# Side-chain swaps in a minibinder against a CSD domain-containing protein

A phenylalanine, with two others beside it, forms an aromatic patch on the strands of the target, a CSD domain-containing protein. A 94-residue helical minibinder is modelled across this patch.

Target sequence: MIKGTVDRYNEQNGFGFIKSETGENIFVHYTGIEMSGYKSLKPGQEVEFVIVEGQKGPQAARVRPVEQPVAGTTETSEETPNK

Starting binder: SISKFLKKMGKKAFKKLVSLIADVLKEKIGEEKAKDFLENADEDDVDMLGLDWDALEKAEGDPEKVKEIIRKTFRHISVATLKTYVEHVKERRQ

Structure prediction before any mutation:
Amino acid sequence: MIKGTVDRYNEQNGFGFIKSETGENIFVHYTGIEMSGYKSLKPGQEVEFVIVEGQKGPQAARVRPVEQPVAGTTETSEETPNK
Amino acid sequence: SISKFLKKMGKKAFKKLVSLIADVLKEKIGEEKAKDFLENADEDDVDMLGLDWDALEKAEGDPEKVKEIIRKTFRHISVATLKTYVEHVKERRQ
Repeated sequence: MIKGTVDRYNEQNGFGFIKSETGENIFVHYTGIEMSGYKSLKPGQEVEFVIVEGQKGPQAARVRPVEQPVAGTTETSEETPNK
Repeated sequence: SISKFLKKMGKKAFKKLVSLIADVLKEKIGEEKAKDFLENADEDDVDMLGLDWDALEKAEGDPEKVKEIIRKTFRHISVATLKTYVEHVKERRQ
């Protein structure tokens, strides 16, 4: 999957742009967002996605928030290593 | 932000901005798509483009400076993506 940051998203219209890690803006339609419930993205939100050829041209698909994989430094996480 | 721009500069300045956006769109994606945007875009559609509102305010309505700011914004959006966006704006029409 490709990583990016939400540049703009309009909830009423259900589309926007994601700035990919390569610096290009990619169109996103709400149908490409993988969320339960009301699908919404916020400017600055980190996401991962793939690019697909939509009916009107290229767009982001399978768009999901990227959880911060490391809140600390080296992923020595607070989980017990024995579990 | 677009709200700050509208509050300070007014709706006449906004309509002029939309016209200048269409001028730059004509350069990148052709006259027909530029006309589609001009005829169908609302304030939310303009806000979506991610314009540098601080720079636009400093340009104080100078058409050539405003177009330059718009061109800079569009450098990060491919022709294909701009066309996709304008098609969605057009098809949403009320």

All structures are computed, and each change in binding reflects a model's assessment of the predicted interface, not a measurement. Every candidate carries one or more swaps in the current lead, the best binder so far.

## I77K

Binder loop residue I77 only grazes target N25. With lysine in its place, predicted binding is improved, and this candidate becomes the current lead. K77 packs against target F17 and N25 and hydrogen-bonds to N25, suggesting that a long chain with a polar tip suits this edge of the patch.

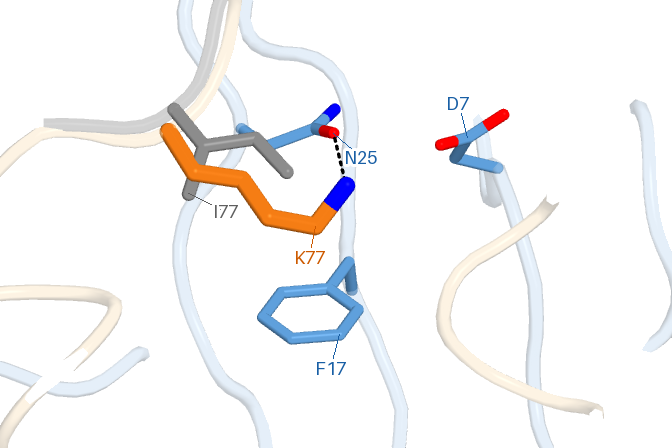
I77K beside target D7, F17 and N25, with the old side chain gray, the new one orange and target residues blue. In every panel, a dashed line is a polar contact in that particular model; the description keeps to bonds found in a majority of the models.

## D42N

Binder loop residue D42 hydrogen-bonds to target N13. Asparagine leaves predicted binding essentially unchanged and is not kept. N42 has no stable contact with the target, so the original bond probably contributes little.

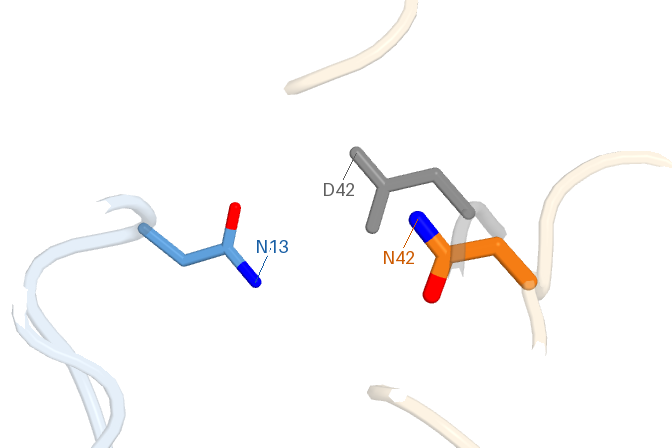
D42N near target N13.

## M48L

In binder helix 4, M48 rests against target N10, F15 and F17. The leucine candidate is predicted to bind more tightly and becomes the current lead. L48 contacts target R8, Y9, N10, F15 and G16; its compact, branched shape may fit this surface better than flexible methionine.

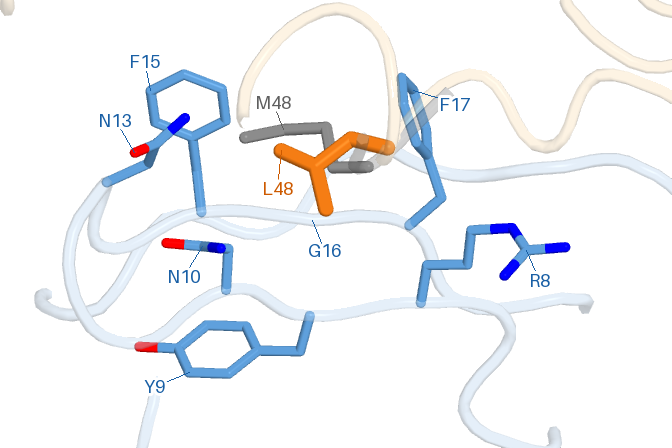
M48L among target R8, Y9, N10, F15, G16 and F17.

## K83A and H88M

In binder helix 7, K83 brushes target K56, while H88 meets target F15, F27, H29 and K56. Together the swaps are expected to hurt, and both are dropped. A83 makes no lasting contact, and M88 no longer reaches H29. That loss may matter, but the two effects cannot be separated.

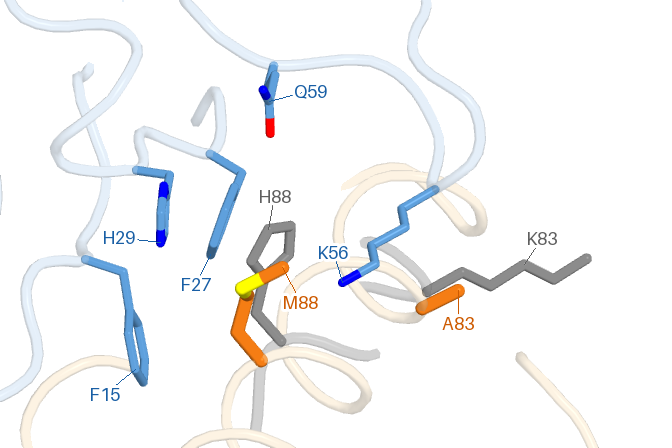
K83A and H88M with target F15, F27, H29 and K56.

## L48H and S78D

Binder L48 lies against target R8 to N10, F15 and G16, and binder loop residue S78 skims target E24. This candidate scores far below the current lead and cannot be placed reliably on the target. A polar ring in leucine's niche, an acid near E24, or both could be responsible.

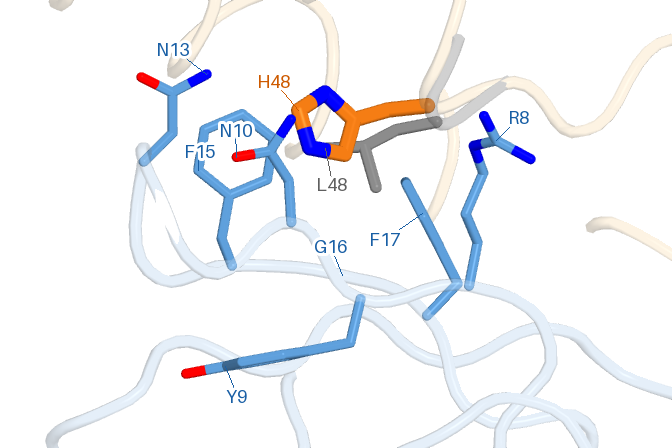
L48H among target R8, Y9, N10, F15 and G16.

## T81N

In binder helix 7, T81 touches target F17. Predicted binding is about the same with asparagine, so threonine stays. N81 contacts target I26 and hydrogen-bonds to target E24 and the F27 backbone, apparently an even trade for the aromatic contact.

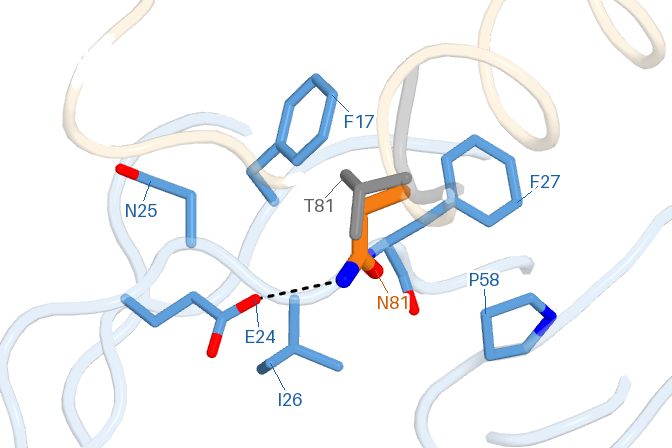
T81N with target F17, E24, I26 and F27.

## Y85L and H88S

Binder Y85, in helix 7, covers target F15, F17 and F27, while binder H88 spans target F15, F27, H29 and K56. Predicted binding is sharply reduced. L85 still touches the same rings, but S88 loses H29 and K56. The smaller side chains probably cover the patch less fully, though neither swap can be singled out.

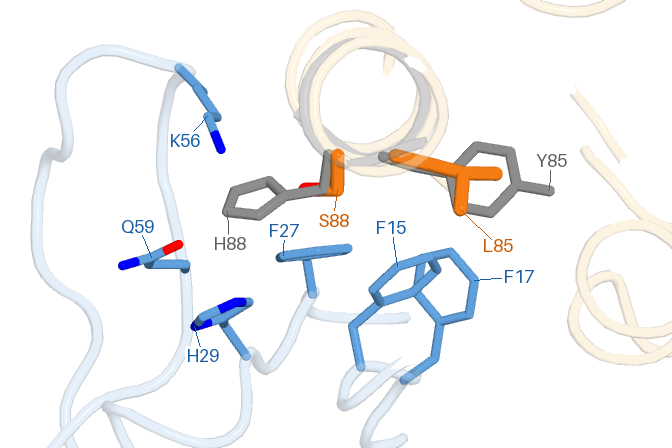
Y85L and H88S over target F15, F17, F27, H29 and K56.

## D42E and K77E

Binder D42 now only grazes target N13, whereas binder K77 engages target F17 and N25. The pair is expected to reduce affinity and is discarded. E42 has no persistent contact; E77 still bonds to N25 but leaves F17, and binder H76 loses its backbone bond to N25. These losses offer a plausible explanation.

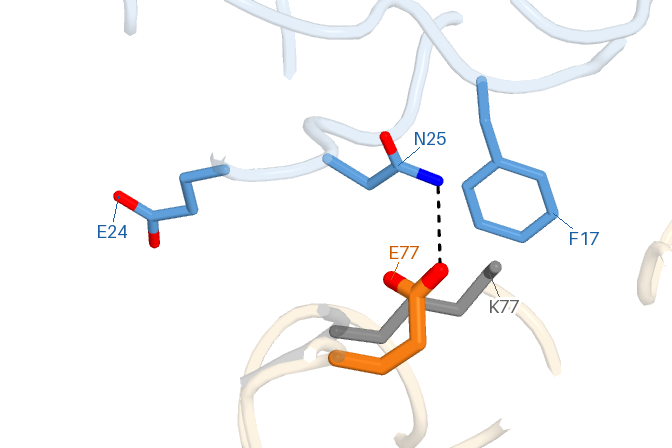
K77E beside target F17, E24 and N25.

## H88F and V89I

Binder H88 contacts target F15, F27, H29 and K56, and its neighbor V89 touches F15. The candidate scores roughly level with the current lead, which stays. F88 and I89 keep the same partners, suggesting that a ring at position 88 matters more than histidine's polarity.

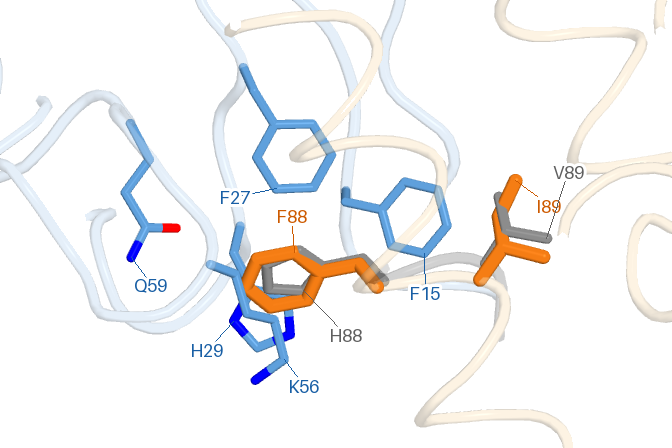
H88F and V89I with target F15, F27, H29 and K56.

## T84D and Y85L

In binder helix 7, T84 sits against target F27 and K56 and hydrogen-bonds to the target backbone at K56 and P58. Binder Y85 covers the phenylalanines. This candidate is predicted to bind far more weakly, and no dependable complex emerges. Burying a charge beside F27 is probably costly, and losing the tyrosine ring may add to the penalty.

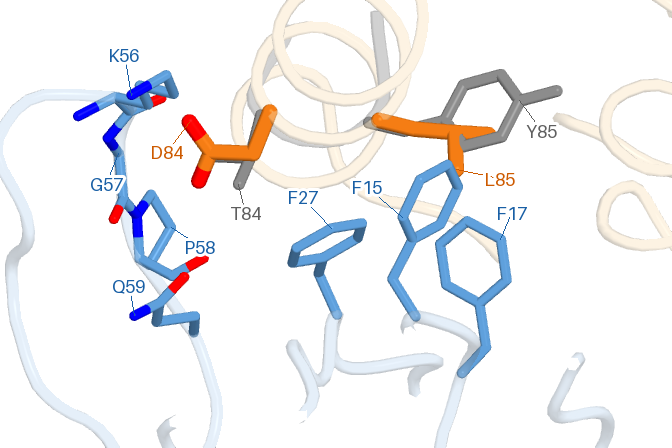
T84D and Y85L, laid onto the earlier design's pose, with target F15, F17, F27, K56 and P58.

## T81N and T84A

Binder T81 touches target F17, while binder T84 links target F27 to the backbone of K56 and P58. Predicted binding is reduced, and both threonines stay. N81 contacts target I26 and F27, bonding to the latter's backbone; A84 retains only F27. Since T81N alone is about neutral, alanine's short reach is the likelier cause.

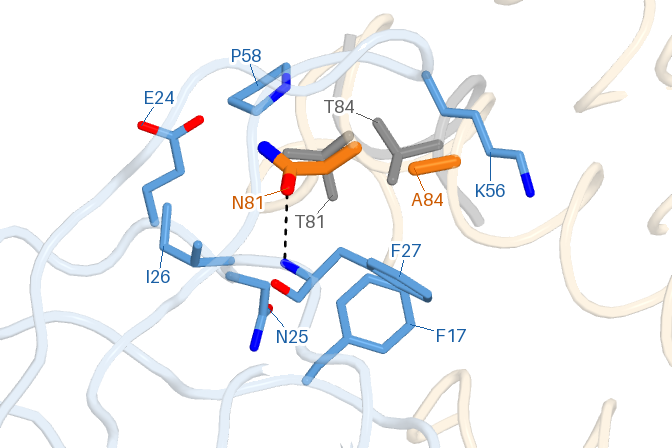
T81N and T84A with target F17, I26, F27, K56 and P58.

## T84R

Arginine replaces binder T84, which lies on target F27 and bonds to the K56 and P58 backbone. The swap is expected to hurt badly. R84 contacts target F27, K56 and G57 and hydrogen-bonds to Q59, but the backbone bonds disappear and binder Y85 leaves target F15. The long, charged chain probably disturbs the helix's seating.

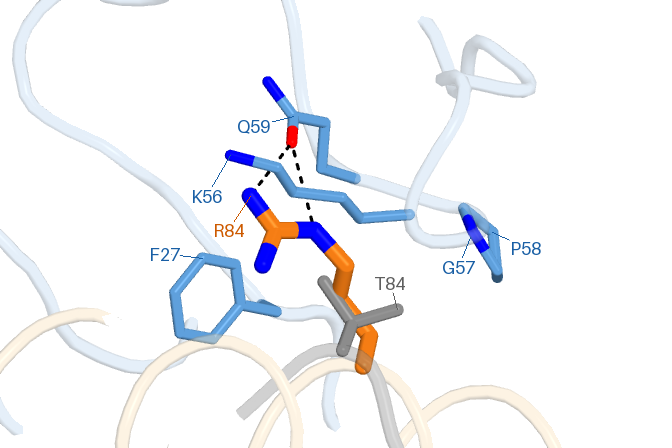
T84R beside target F27, K56, G57, P58 and Q59.

## D45T and H76S

Binder D45, in helix 4, hydrogen-bonds to target N13; binder H76, in helix 6, pairs backbone to backbone with target N25. This candidate scores above the current lead and replaces it. S76 keeps that pairing and adds a side-chain bond to N25, T45 only skims target N13 and F15, and binder L48 gains target F17. The added bond may explain the gain, though neither swap is tested alone.

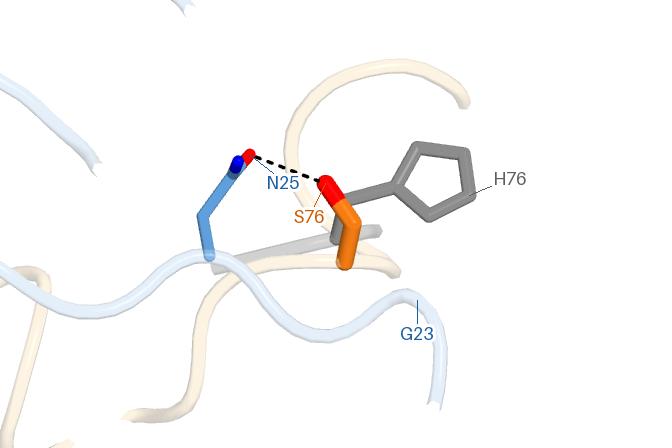
H76S beside target G23 and N25.

## L48F

Binder L48 now nestles among target R8 to N10 and F15 to F17. Phenylalanine greatly reduces predicted binding, so leucine stays. The candidate finds no reliable placement, perhaps because the rigid ring is too large for this niche.

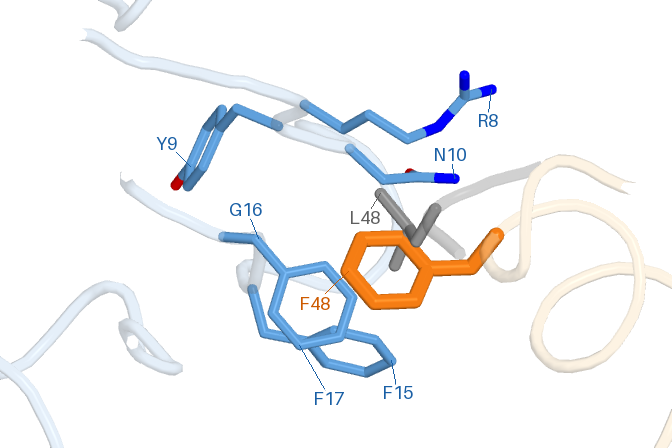
L48F among target R8, Y9, N10, F15, G16 and F17.

## H88D

The ring of binder H88 lies against target F15, F27, H29 and K56. With aspartate, the candidate scores far below the current lead, and its position on the target is uncertain. A short, charged side chain is probably a poor partner for the phenylalanines, even with K56 nearby.

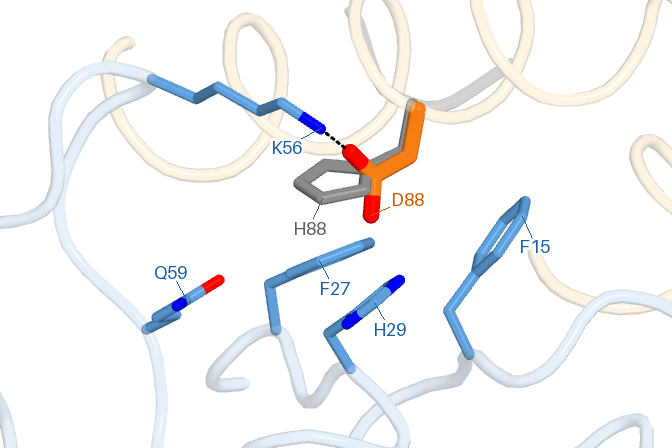
H88D with target F15, F27, H29 and K56.

## T84V and Y85F

Binder T84 touches target F27, K56 and G57 and bonds to the nearby backbone, while binder Y85 covers the aromatic patch. Predicted binding is largely unchanged, and the candidate is set aside. V84 and F85 keep the packing partners without the backbone bonds; binder D47 gains a salt bridge to target R8, and binder L48 loses target F17. Both hydroxyls appear dispensable when shape is preserved.

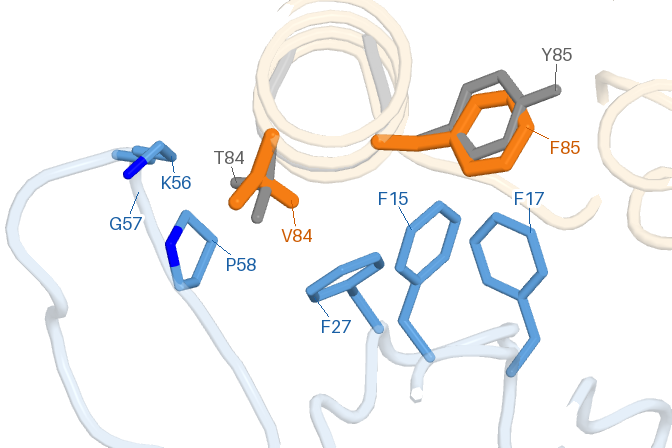
T84V and Y85F over target F15, F17, F27, K56 and G57.

## T84V and E91D

Binder T84 contacts target F27 and the K56 to P58 segment, and binder E91, farther along helix 7, leans on target K56. The swaps are expected to enhance affinity, and both are kept. V84 meets target F27 and G57, while D91 forms a salt bridge with K56. The shorter acid may position its charge better, although E91 makes this bridge in the starting design and valine's share is unresolved.

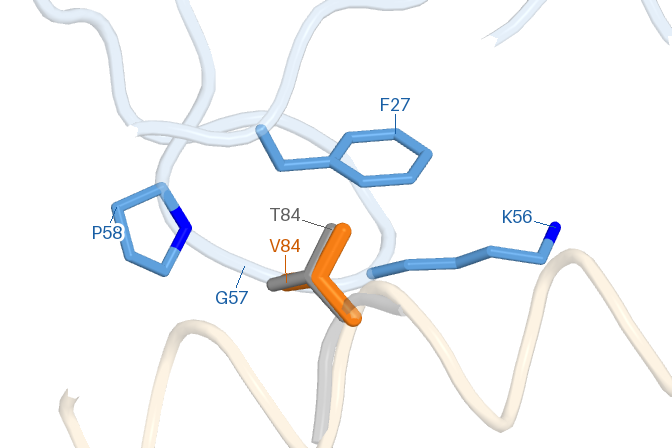
T84V beside target F27, K56, G57 and P58.

## What the predictions favor

The best design carries D45T, M48L, H76S, I77K, T84V and E91D. It is predicted to bind far more tightly than the starting binder, with a confidently modelled interface.

Final binder: SISKFLKKMGKKAFKKLVSLIADVLKEKIGEEKAKDFLENADEDTVDLLGLDWDALEKAEGDPEKVKEIIRKTFRSKSVATLKVYVEHVKDRRQ

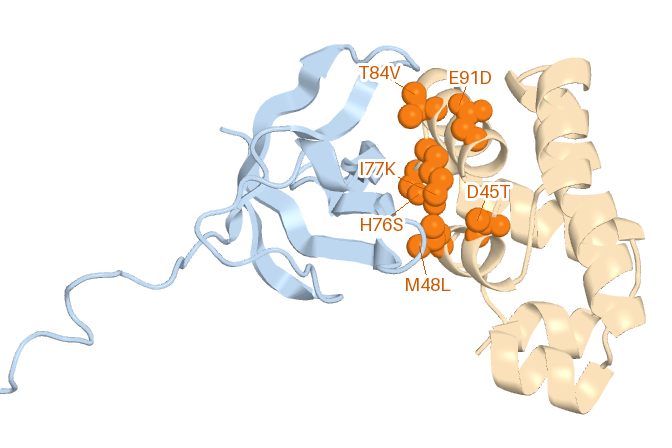
The final complex, with the target pale blue, the binder pale orange and side chains that differ from the start as orange spheres.

The predictions favor covering target F15, F17 and F27 with rings from binder helix 7: tyrosine or phenylalanine at 85, and histidine or phenylalanine at 88. Binder position 84 suits a small, branched residue such as threonine or valine, while 81 tolerates threonine or asparagine. At binder position 48, leucine is the best fit tried for the niche around target N10 and F15.

Around this core, the favored binder has polar side chains: lysine at 77 reaching target F17 and N25, serine at 76 bonding to N25, and aspartate at 91 pairing with target K56. Support for the last two comes only from paired swaps.

Single swaps argue against phenylalanine at binder position 48, arginine at 84 and aspartate at 88. Paired swaps also caution against histidine at 48, acids at 77 or 84, alanine at 84, and removing the rings at 85 or 88. Over the aromatic patch, a matching shape appears to matter more for predicted binding than any individual hydrogen bond.